The surface that the binder covers on the LPS assembly lipoprotein LptE from Geminicoccus is a patch of β-strands and their adjoining loops. The strands present hydrophobic side chains, while the loops offer prolines, polar side chains and backbone groups available for hydrogen bonding. The binder is a 74-residue minibinder that meets this patch with two helices. All structures and binding outcomes described here are computed, and none has been measured.

Target sequence: MRAIRQGRRSFLAASAALTLPGLLGACGFQPLYGDFGGDDVKPELAAVAVIVPHGRLGQSVKAALAADLNPAGISVPPEYFLSVSLGRTTRALAIQLNSTITRYDLILDATFALSRNADNATVYRNRVRRIASYNVSQAPYSTQVAEEDAERRAAVEVSRQIATLLAVFFRDQKVRLDEPAS

Starting binder sequence: SQEEIDKRIRNLERTLRHLQHILDEMYEEYQQQQQQTQDPQQRQKQEEMYEAFAASVREMMRETQQEREALLQQ

This is the structural model for those sequences.
Amino acid sequence: MRAIRQGRRSFLAASAALTLPGLLGACGFQPLYGDFGGDDVKPELAAVAVIVPHGRLGQSVKAALAADLNPAGISVPPEYFLSVSLGRTTRALAIQLNSTITRYDLILDATFALSRNADNATVYRNRVRRIASYNVSQAPYSTQVAEEDAERRAAVEVSRQIATLLAVFFRDQKVRLDEPAS
Amino acid sequence: SQEEIDKRIRNLERTLRHLQHILDEMYEEYQQQQQQTQDPQQRQKQEEMYEAFAASVREMMRETQQEREALLQQ
């Protein structure tokens, strides 16, 4: 009698696949499909779980980061945690002669730390800053909507920059692992 | 298989320890910031940020614990 496996519950982590080509640096020519966008570190990026502060801004950043780090939506156990600290400031840019403000900058600062799940070590820290402008009228509801839209736009820009920095970090880590010892 | 379930449980337990470590580090950094900051408005912003972060980490710990408990009942 042949043993039948109970269920087809497979928890194979995508990071176990070592088939990604990570070293394309010998050529001075970059193919149109093999750009710098983190294709060689997709398993590492997908294994990053994001921690943000509670609140609308934090959730916007978390959603944008999820889209940038794991666009295929592959569920893998986290190998890293990314802790993102957020600061926002608004600054008036244009004031009419009657002291009516017509334009603002929303400034979003993000400081982040990447920690490795295997040993809890913080392996990378950096910060990014993005600015999104918005126009306002004297209608308070329209101003609130414009501000919330600027906040979302800044969150998308900050998240994209963070994802780029993480891709560079993981690529540099791969290069160091492949170098012969001198 | 039971081996796959056991590996998932061990990973969840490691994740819980890591999240606790993150929470402890966030508290230590917050305490250092408070000791170096006298402006009441900035101190309040630091406290609010710490509390919002700690709430997120504790929520992730609760979800991780619930997943672990569900696997242990199989």

In the starting design, the first helix places T15, H18, L19 and I22 around target F81 and reaches the loop bearing target N117 and N120. The second helix sets F53, V57 and M60 against target I51 and runs alongside target P53 and H54. Each step alters the working design, meaning the best design so far, and is compared with it.

The first step changes M to K at position 49 and V to I at position 57, and the pair is predicted to be harmless but no improvement. Both sites lie in the second helix. The lysine trades methionine's contact with target P53 for a hydrogen bond to target S85, while isoleucine rests on target I51 as valine does. Binder E59 loses its hydrogen bond to target H54. These changes may offset one another, and neither substitution is kept.

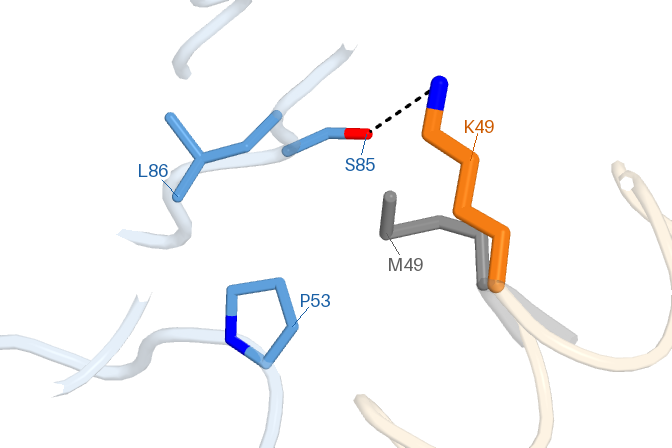
M to K at position 49 near target P53, S85 and L86, with the old side chain gray, the new one orange and target residues blue. Only one of the repeated predictions is pictured each time, with dashes for its possible hydrogen bonds; some don't hold up in repeat predictions, and the text doesn't count them.

With R to Y at position 8 and M to I at position 60, the design ranks far lower. In the first helix, arginine only grazes target P77, and tyrosine finds no lasting partner. Isoleucine retains methionine's contact with target I51 but not with target F81. The shorter, branched side chain may be unable to span both, although either substitution could be responsible.

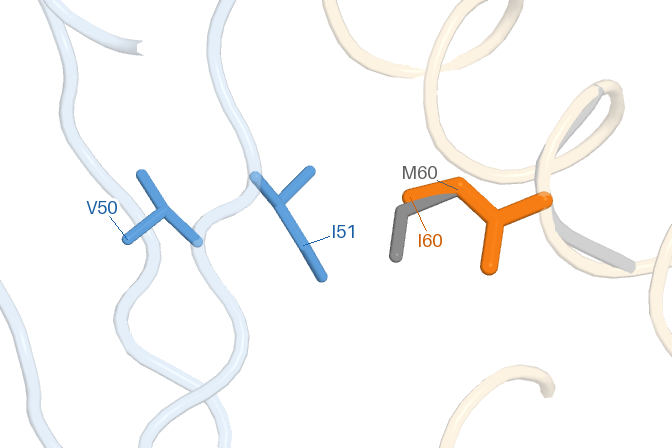
M to I at position 60 near target V50 and I51, with the old binder laid onto the new pose.

A single substitution, T to D at position 15, is computed to be strongly unfavorable. Threonine lies against target F81 and hydrogen-bonds to target N117, whereas the aspartate variant cannot be placed reliably on the target. A plausible cause is the cost of burying a negative charge beside an aromatic ring.

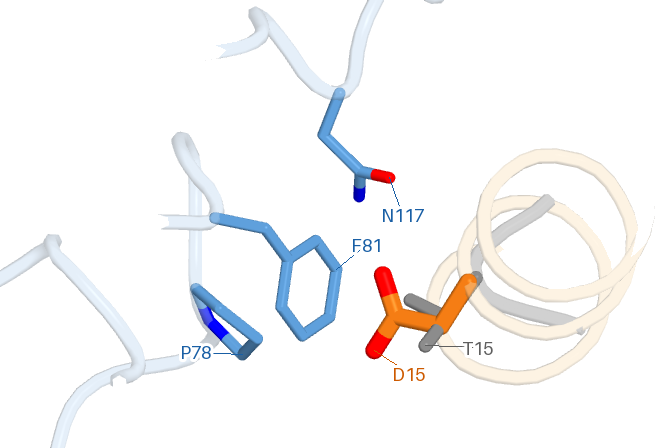
T to D at position 15, laid onto the earlier pose, with target P78, F81 and N117.

The next step combines M to Q at position 49 with A to H at position 55, and the variant is predicted to bind better. Glutamine gives up the contact with target P53 and only brushes target L86. Histidine, like alanine, sits against target H54, perhaps offering it more surface. Binder F53 loses contact with target V84, and binder E59 its hydrogen bond to target H54. The contacts do not readily explain the gain, and neither substitution can be credited alone. Both enter the working design.

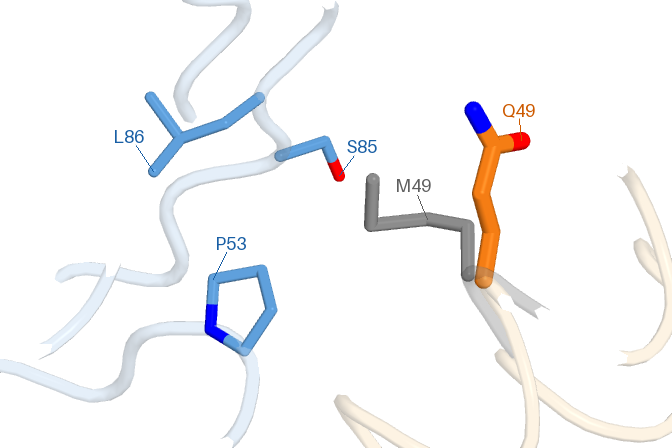
M to Q at position 49, with target P53, S85 and L86.

Changing S to A at position 56 and M to K at position 60 gives a design that is far inferior by the score. Alanine lacks the hydroxyl through which serine bonds to the backbone of target V52 and H54. Lysine puts a charge where methionine covers target I51 and F81, and keeps only a glancing contact with the latter. A hydrogen bond that the working design makes from binder R14 to the backbone of target A118 also disappears. Either substitution could account for the decline.

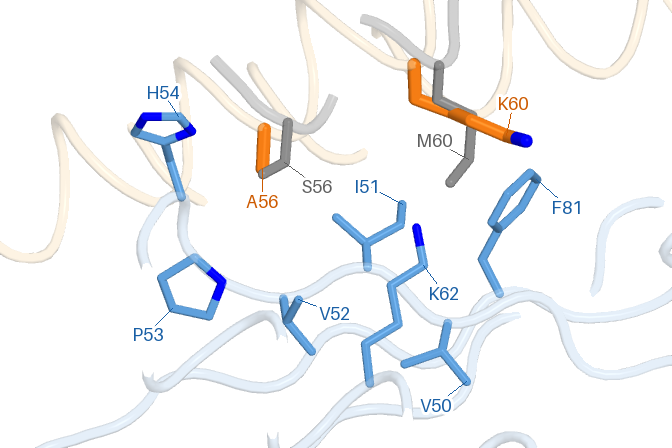
S to A at position 56 and M to K at position 60, with target I51, V52, H54 and F81.

The pairing of L to F at position 19 with V to K at position 57 is predicted to be very harmful. The original leucine touches target F81 and the valine touches target I51, but the variant has no dependable bound arrangement. Crowding by the larger ring, a charge on the hydrophobic patch, or both may be at fault.

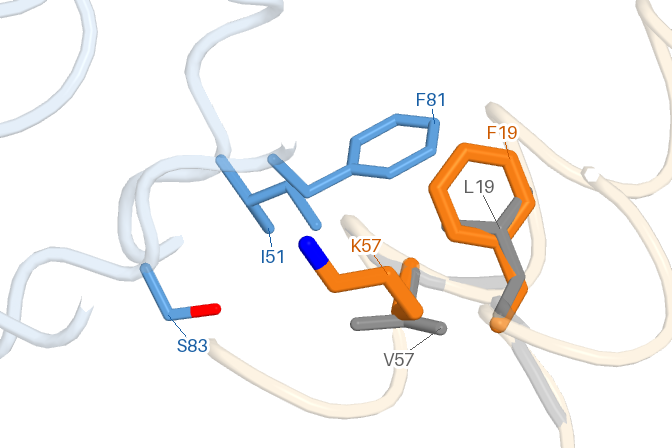
L to F at position 19 and V to K at position 57, laid onto the earlier pose, with target I51, F81 and S83.

When I to V at position 22 accompanies M to L at position 60, the design ranks much lower. Valine, one carbon smaller, leaves target F81 and merely skims target S83. Leucine still meets target I51 and F81. Elsewhere, binder F53 regains target V84, and binder R14 loses its bond to the backbone of target A118. Thinner coverage of target F81 may matter, but so may the shape of leucine.

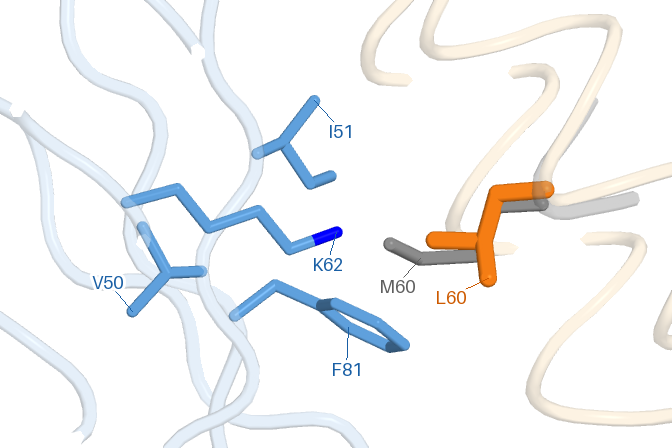
M to L at position 60, with target V50, I51, K62 and F81.

The variant with H to F at position 18 is predicted to bind far worse. This first-helix histidine nestles among target F81, S115, R116, N117 and N120, and hydrogen-bonds to the serine and to target N117. Phenylalanine supplies a ring without the nitrogens for those bonds, which may explain why no well-defined complex emerges.

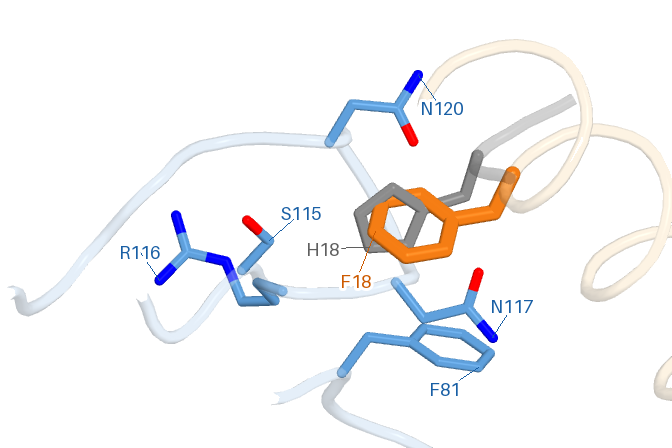
H to F at position 18, with target F81, S115, R116, N117 and N120.

The substitution of N to H at position 11 is computed to be favorable. Asparagine makes only marginal contact with target P77 and N117. Histidine lies against target P77 and P78 and hydrogen-bonds to the backbone of the latter. A flat, polar ring seems well suited to this proline loop, enough to outweigh the lost bond between binder R14 and the backbone of target A118. H11 joins Q49 and H55 in the working design.

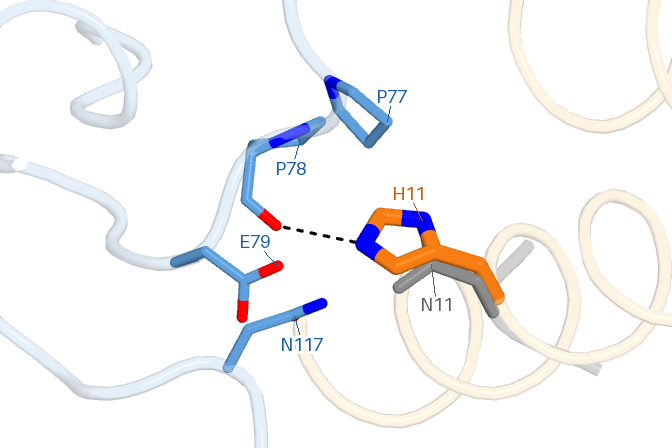
N to H at position 11, with target P77, P78, E79 and N117.

Next come R to E at position 8 and H to F at position 18, which together are far inferior by the score. In the working design, binder R8 now rests on target P77, and binder H18 retains its bonds to target S115 and N117. The variant's placement is too uncertain to assign contacts. The earlier result at position 18 suggests that phenylalanine could suffice for the loss, leaving the effect of glutamate unknown.

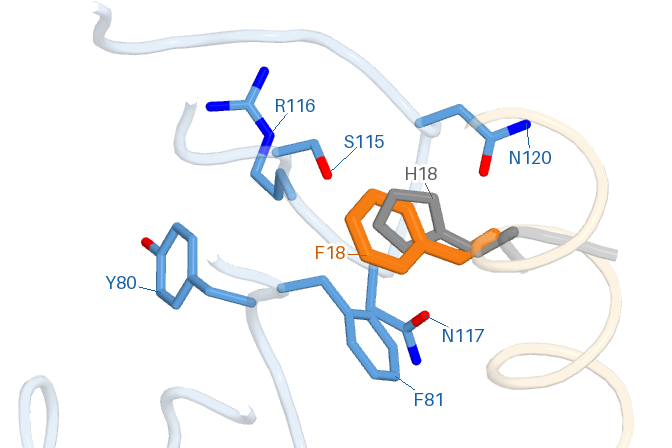
H to F at position 18, laid onto the earlier pose, with target F81, S115, N117 and their neighbors.

Applied alone to the current working design, H to F at position 18 again ranks far lower. The histidine's hydrogen bonds cannot form, and no reliable complex is predicted. The added contacts of binder H11 evidently do not compensate.

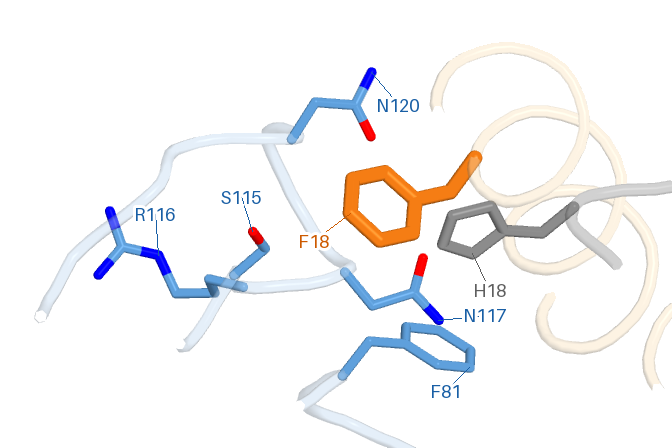
H to F at position 18 among target F81, S115, R116, N117 and N120.

A step with H to L at position 18 and A to N at position 52 is computed to be highly unfavorable. Leucine preserves most of histidine's packing but neither hydrogen bond. Asparagine keeps the backbone bond to target H54 and loses target P53. Binder H21 and I22 part from target N120 and F81, respectively, although binder H11 gains a bond to target N117. The substitutions are not tested separately, but the result fits a need for polar atoms at position 18.

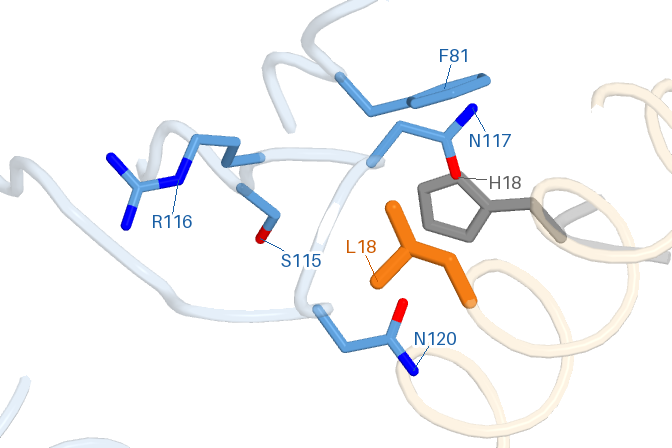
H to L at position 18, with target F81, S115, R116, N117 and N120.

The change of H to F at position 21 leaves the rank essentially unchanged. Either ring lies against target N120, which suggests that this histidine contributes mainly surface. Binder R14 gains hydrogen bonds to target N120 and the backbone of target N117 without evident benefit, and the substitution is not adopted.

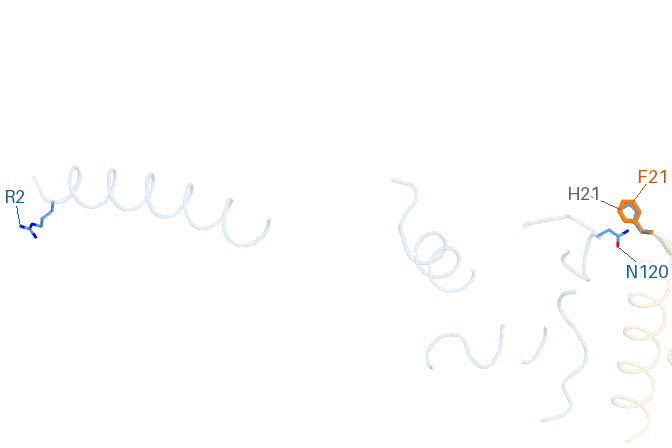
H to F at position 21, with target R2 and N120.

Together, T to S at position 15 and A to E at position 52 are computed to be neutral. Serine maintains threonine's contact with target F81 and its bond to target N117, so a small, uncharged hydroxyl side chain appears sufficient. Glutamate keeps the contact with target P53 and the backbone bond to target H54, though it no longer packs against that histidine. The working design stays as it is.

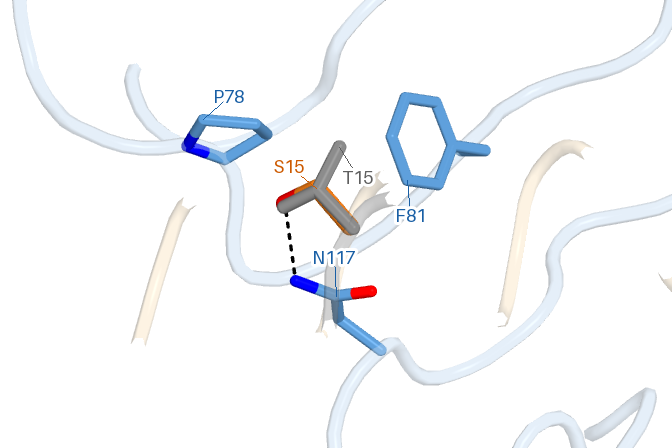
T to S at position 15, with target P78, F81 and N117.

With A to H at position 52, the design is predicted to bind about as well as before. Histidine reproduces alanine's contacts with target P53 and H54. The hydrogen bond here joins the two backbones, which probably allows some freedom in the side chain. Alanine is retained.

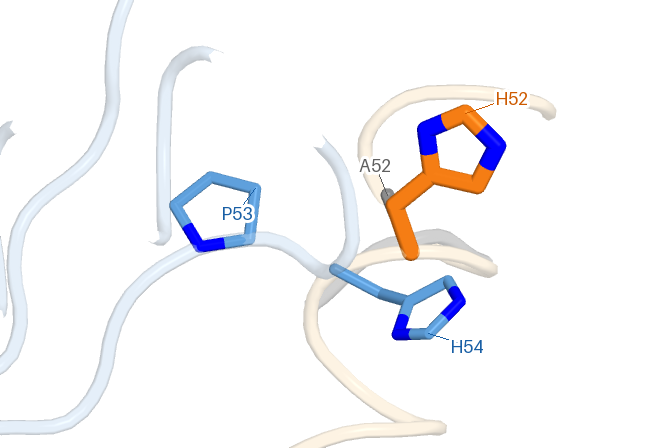
A to H at position 52, with target P53 and H54.

The best design overall carries N to H at position 11, M to Q at position 49 and A to H at position 55. It ranks far higher than the starting design, and its interface is predicted with confidence.

Final binder sequence: SQEEIDKRIRHLERTLRHLQHILDEMYEEYQQQQQQTQDPQQRQKQEEQYEAFAHSVREMMRETQQEREALLQQ

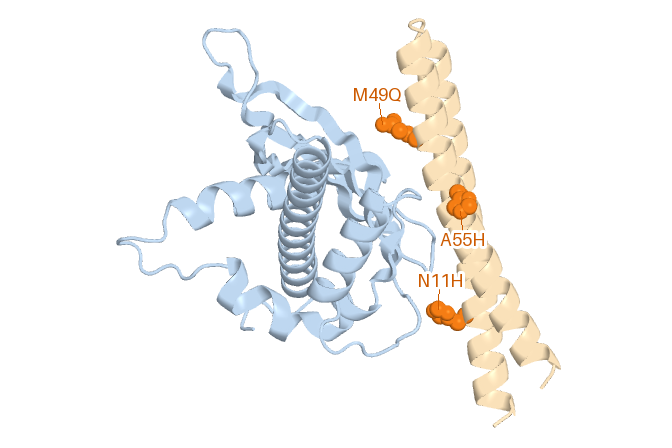
The final complex, with the target pale blue, the binder pale orange and side chains that differ from the start as orange spheres.

For this target, the predictions favor a hydrophobic center flanked by hydrogen bonds to the loops. Binder L19, I22, F53, V57 and M60 cover target I51 and F81, with methionine spanning both. Every variant that replaces this methionine ranks far lower, though each carries another substitution. Around the center, the preferred residues are a hydrogen-bonding histidine at position 18, a small hydroxyl side chain at 15 and probably at 56, and histidine at 11 against the proline loop. Binder Q49 and H55 are favored as a pair, while positions 21 and 52 accept some variety. The predictions argue against a nonpolar residue at 18 and aspartate at 15 and, less certainly because the evidence comes from paired substitutions, against lysine at 57 or 60, more bulk at 19 and less at 22.